User: The target is programmed cell death protein 5 from Hyalella azteca: MRSQAQQQEQQERETTKKSIIGQVLSQEAAARLNTICLAKPDKGKQLEAFIINLATSGRLMGKMSEPELISIVEQLNKQTSKNTKVKFDRRRAALDSDSD
The starting nanobody, numbered sequentially, is: QVQLVESGGGLVQAGGSLRLSCAASGSTSDTVVEGWYRQAPGKQRELVATIYDNGGTSYADSVKGRFTISRDNAKNTVYLQMNSLKPEDTAVYYCRHLTVTLPNAEIYWGQGTQVTVSS

Co-folded model of the target and the binder:
């Protein structure tokens, strides 16, 4: 009985989160988020939390576009890649991009 | 916290130019998207121009070819160069920063600067 009530509460919270996300993302951004959630579930959950936080702040004003979502993803990748790239030097990766 | 201060608004004749500035202070290192929005009386606030962390830009169709967003990282300042101004560009212009700090993302707005384009 307690387990059923806890499970139902969790499902309701998840339904509410997904409803909020659907209201504040453009079609293209929502499709991108879905792809990320399927491919990288931990990163997808992080992005959902960021989106919920922005939506509930009242400061988002309008819908988040796909390029904005991608910018958030790139910041997360940078932080996650730092933890994963043990001996990879950022300067080596940047040498190919130093052209005028 | 990030604080944003817009400047450079004013009254200008149609066909003229203005440059808006958005100076940022505080914890600015985690900003990933910077943009300009505008709000005309009785209308919803709309996106005008965006500059991303990688230097990419995007523009609303109504301002493409006339407005240019740029960033001076040394001054923590974002600019909107507005050329060939039209009366339809009359609005309060707001700058916006999107920051990503784990575990949160935050949006900061400036106070707005009035742009009035007379015919």

Advisor: All structures and effects described here are computed predictions, judged at the binding interface, rather than measurements.

User: What does D53->K do in the binder's CDR2, where the aspartate grazes target Q75 and K78?

Advisor: Predicted affinity rises, and this design becomes the parent. The contacts don't explain why: the lysine sits near the like charge of target K78, and binder I107 loses its backbone hydrogen bond to target R59.

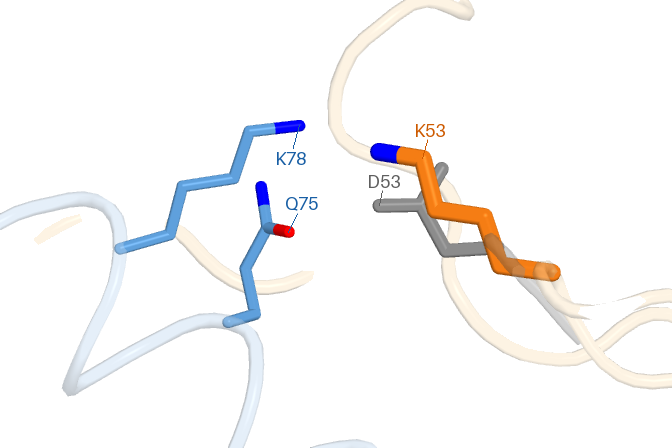
D53->K beside target Q75 and K78, with the old side chain gray, the new one orange and target residues blue. Only one of the repeated predictions is pictured each time, with dashes for its possible hydrogen bonds; the discussion ignores those that don't recur across predictions.

User: In CDR3, binder L98 rests against target L54 and I72. What about L98->F?

Advisor: Predicted affinity falls. The ring meets target M64, E68 and I72, and the pose shifts, gaining contacts with target P67 and K63 but losing others, including binder R45 against target M61. Phenylalanine is probably too bulky for the leucine's place.

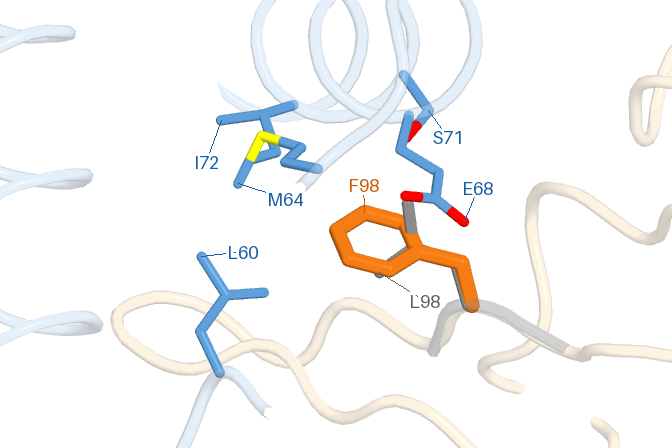
L98->F with target L60, M64, E68, S71 and I72, the old binder overlaid on the new pose.

User: And T101->I? This CDR3 threonine only brushes target F50 and Q79.

Advisor: There is a steep fall in predicted affinity, with no reliable pose. Such light contacts don't account for it, though threonine may help shape the loop.

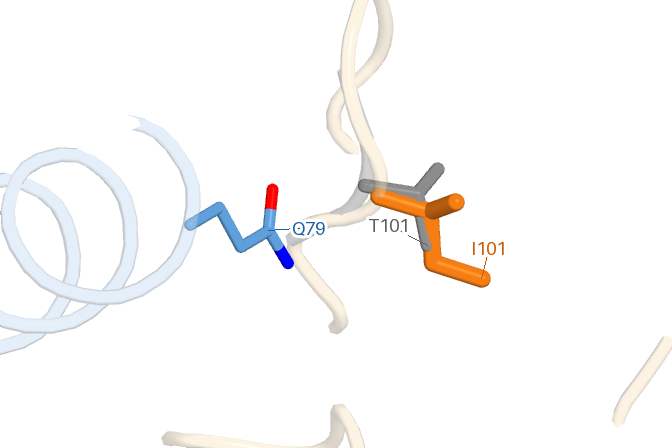
T101->I near target Q79.

User: Binder K53 lies close to target K78. How does K53->F fare?

Advisor: Predicted affinity drops sharply, and the binder's placement becomes uncertain. Removing the like charge is not enough; this polar spot may suit a flexible side chain better than a greasy ring.

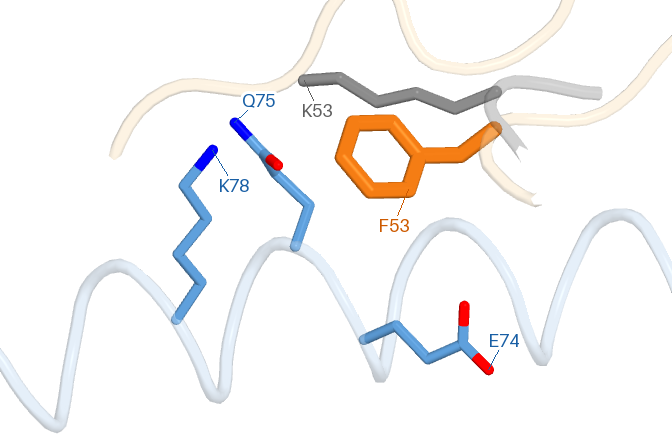
K53->F with target E74, Q75 and K78.

User: What about V100->I in CDR3? The valine touches target I72 and Q75, and its backbone hydrogen-bonds to target Q79.

Advisor: It brings a large fall in predicted affinity and no dependable pose. The fit against this helix may be too snug for even one more carbon.

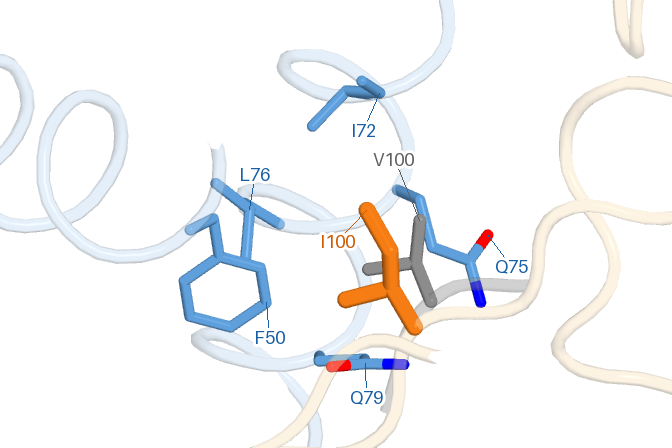
V100->I among target F50, I72, Q75, L76 and Q79.

User: Binder R96, in CDR3, forms a salt bridge with target E68. What happens with R96->E?

Advisor: Predicted affinity plunges, and no convincing complex emerges. Reversing the charge likely turns attraction to E68 into repulsion.

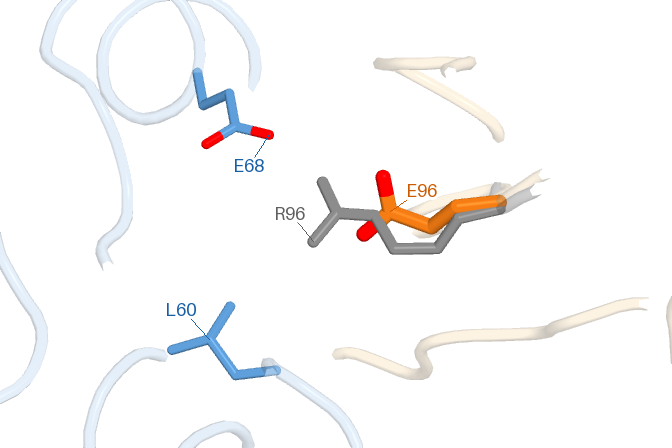
R96->E overlaid on the parent's pose, with target L60 and E68.

User: In CDR1, binder V33 leans on target E68. Does V33->N change anything?

Advisor: Predicted affinity falls a long way, with the pose left unresolved. Valine may supply nonpolar packing against the glutamate's carbons that asparagine cannot.

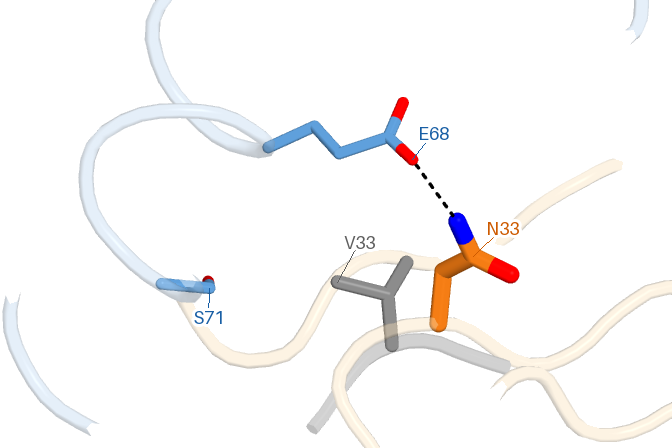
V33->N beside target E68 and S71.

User: How about T101->D, at the binder threonine that skims target F50 and Q79?

Advisor: The fall in predicted affinity is large, again without a trustworthy pose. Since both a nonpolar and an acidic replacement fare badly, the loop may depend on threonine itself.

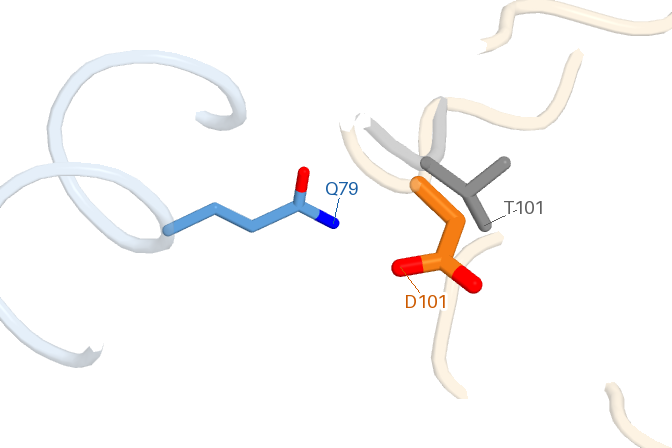
T101->D near target Q79.

User: Binder S58, in CDR2, has no consistent contact with the target. What does S58->D do?

Advisor: Predicted affinity rises, so the mutation joins K53 in the parent. The aspartate only grazes target P67, too little to explain the gain.

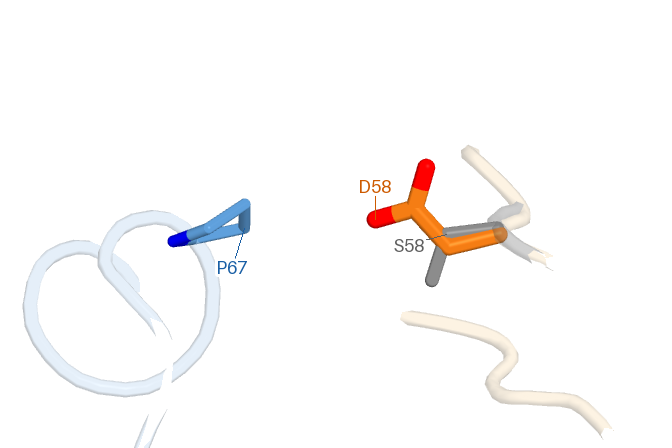
S58->D near target P67.

User: And A105->W in CDR3, where the alanine sits against target F50 and L54?

Advisor: Predicted affinity falls steeply. Tryptophan keeps both contacts, reaches target S57 and R59, and hydrogen-bonds to target N53. Binder K53 and V100 also gain contacts, but binder L98 leaves target L54, V100 leaves target I72, and binder R96 loses a hydrogen bond to target L60's backbone. The ring seems to pry the central packing apart.

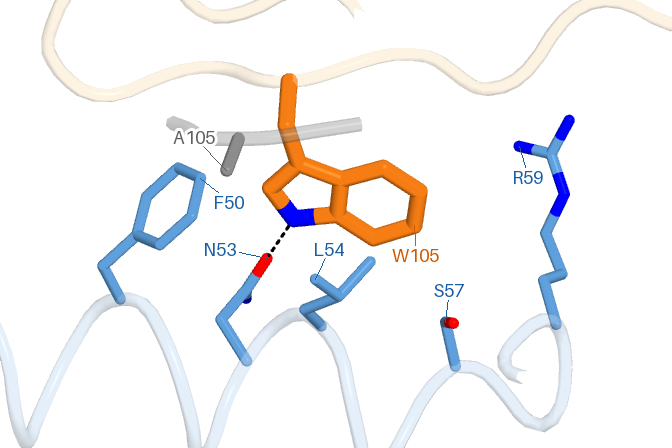
A105->W with target F50, N53, L54, S57 and R59.

User: Binder V32, in CDR1, lies against target S71 and Q75. What comes of V32->N?

Advisor: A sharp drop in predicted affinity, and no well-defined pose. Despite its polar neighbours, this site may need valine's compact, nonpolar shape.

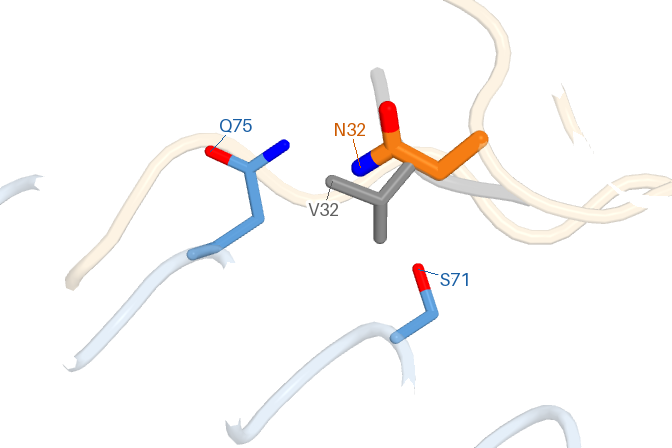
V32->N beside target S71 and Q75.

User: What about V32->I, against those same two target residues?

Advisor: Here too predicted affinity falls heavily. Isoleucine adds target I72, and binder L102 gains target F50 and L76, but binder V100 loses both L76 and its backbone hydrogen bond to target Q79. The extra bulk may unseat CDR3, so size appears to matter along with polarity.

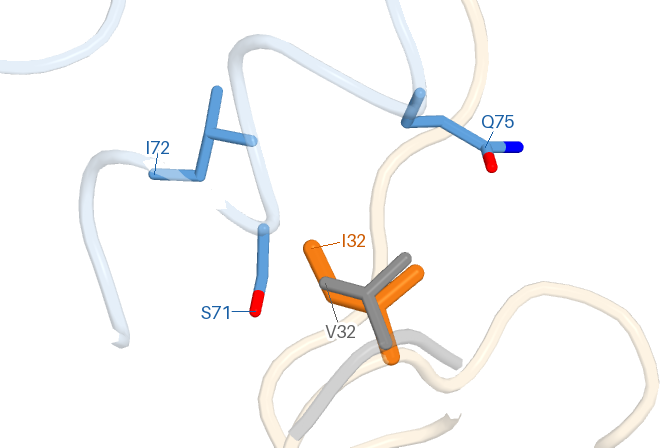
V32->I with target S71, I72 and Q75.

User: Binder D30, also in CDR1, lightly touches target Q75 and Q79. How does D30->N compare?

Advisor: Predicted affinity holds about steady, and the parent keeps D30. Asparagine hydrogen-bonds to target Q75, while binder R96 loses its bond to target L60's backbone, so the two may cancel.

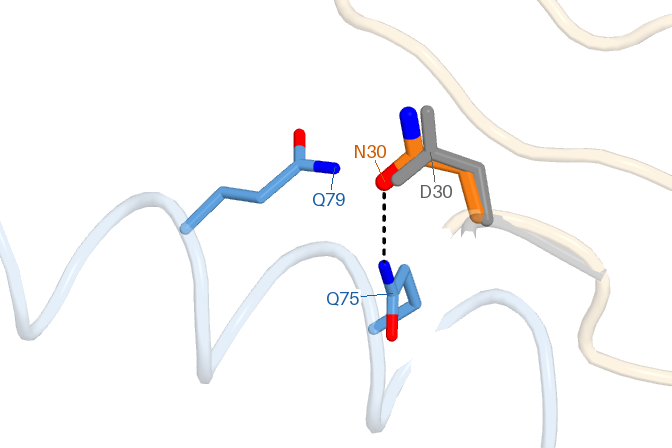
D30->N near target Q75 and Q79.

User: What does P103->E do? This CDR3 proline just skims target F50.

Advisor: Predicted affinity rises strongly, making this the new parent. Glutamate has equally little contact with F50, but the backbone of binder L102 gains a hydrogen bond to target Q46. Removing the rigid proline may let the loop settle there.

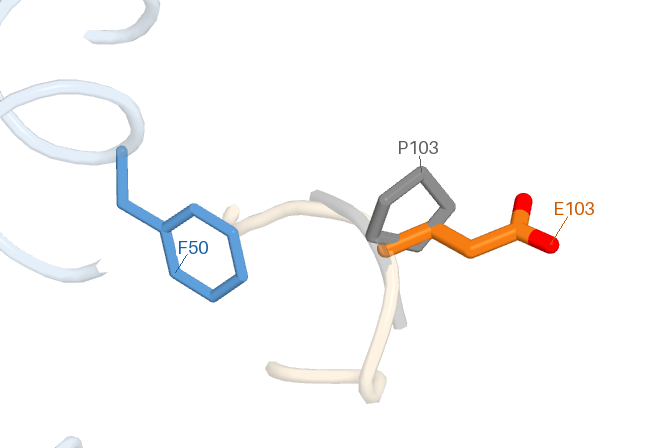
P103->E near target F50.

User: Binder V100 now nestles against target I72, Q75 and L76. What about V100->Y?

Advisor: Predicted affinity tumbles, and the binder has no credible placement. Together with the isoleucine result, this suggests there is no room beyond valine.

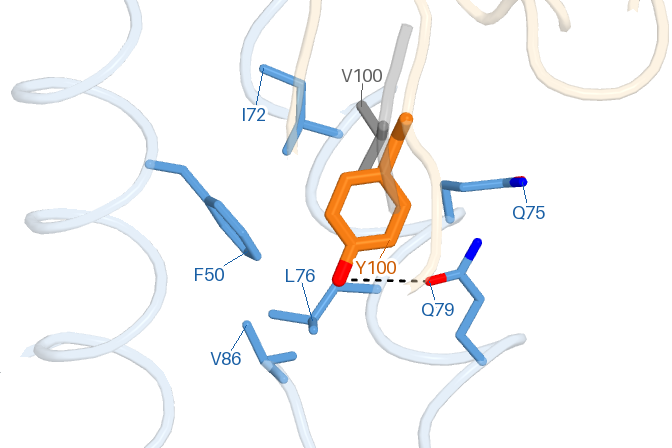
V100->Y with target F50, I72, Q75, L76, Q79 and V86.

User: And Y108->F, at a CDR3 position with no lasting target contact?

Advisor: Predicted affinity is essentially unchanged, so the parent stays. Phenylalanine makes no steady contact either, and the hydroxyl seems unimportant to the interface.

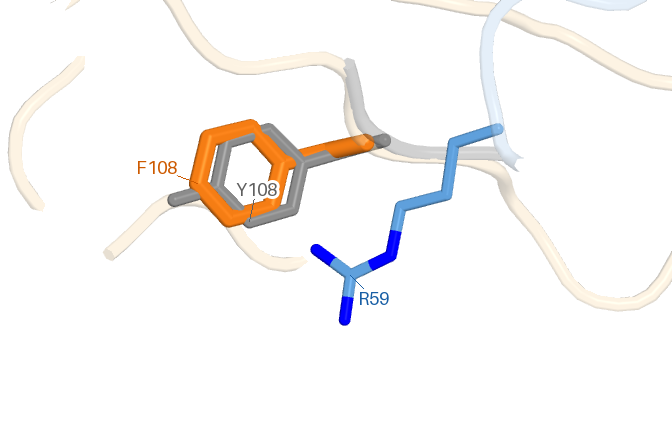
Y108->F with target R59.

User: Which design is best overall, and what does this target want?

Advisor: The best carries D53->K, S58->D and P103->E, with a confidently modelled interface and far higher predicted affinity than the start: QVQLVESGGGLVQAGGSLRLSCAASGSTSDTVVEGWYRQAPGKQRELVATIYKNGGTDYADSVKGRFTISRDNAKNTVYLQMNSLKPEDTAVYYCRHLTVTLENAEIYWGQGTQVTVSS

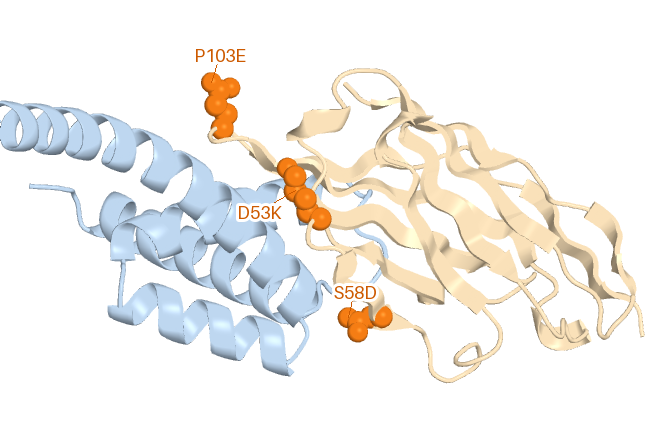
The final complex, target pale blue and binder pale orange, with side chains that differ from the start as orange spheres.

The predictions favor modestly sized nonpolar side chains against the target's helices: binder L98 on target L54 and I72, V100 on I72, Q75 and L76, A105 on F50 and L54, V32 on S71 and Q75, and V33 on E68. They also favor a positive charge at binder 96 to pair with target E68, and threonine at binder 101.

Other contacts come from positions never mutated here. Binder I107, W109 and R45 cover the target's R59 to M61 loop, binder Y52 meets target P67 and E68, and binder L102 reaches target Q46 and Q79.

The predicted gains come from charged residues at the binder's margins: lysine at 53, aspartate at 58 and glutamate at 103, although charge itself is not shown to be the cause. The predictions argue against enlarging binder 32, 98, 100 or 105, even when that adds contacts, and against asparagine at 32 or 33, phenylalanine at 53, or reversing the charge at 96.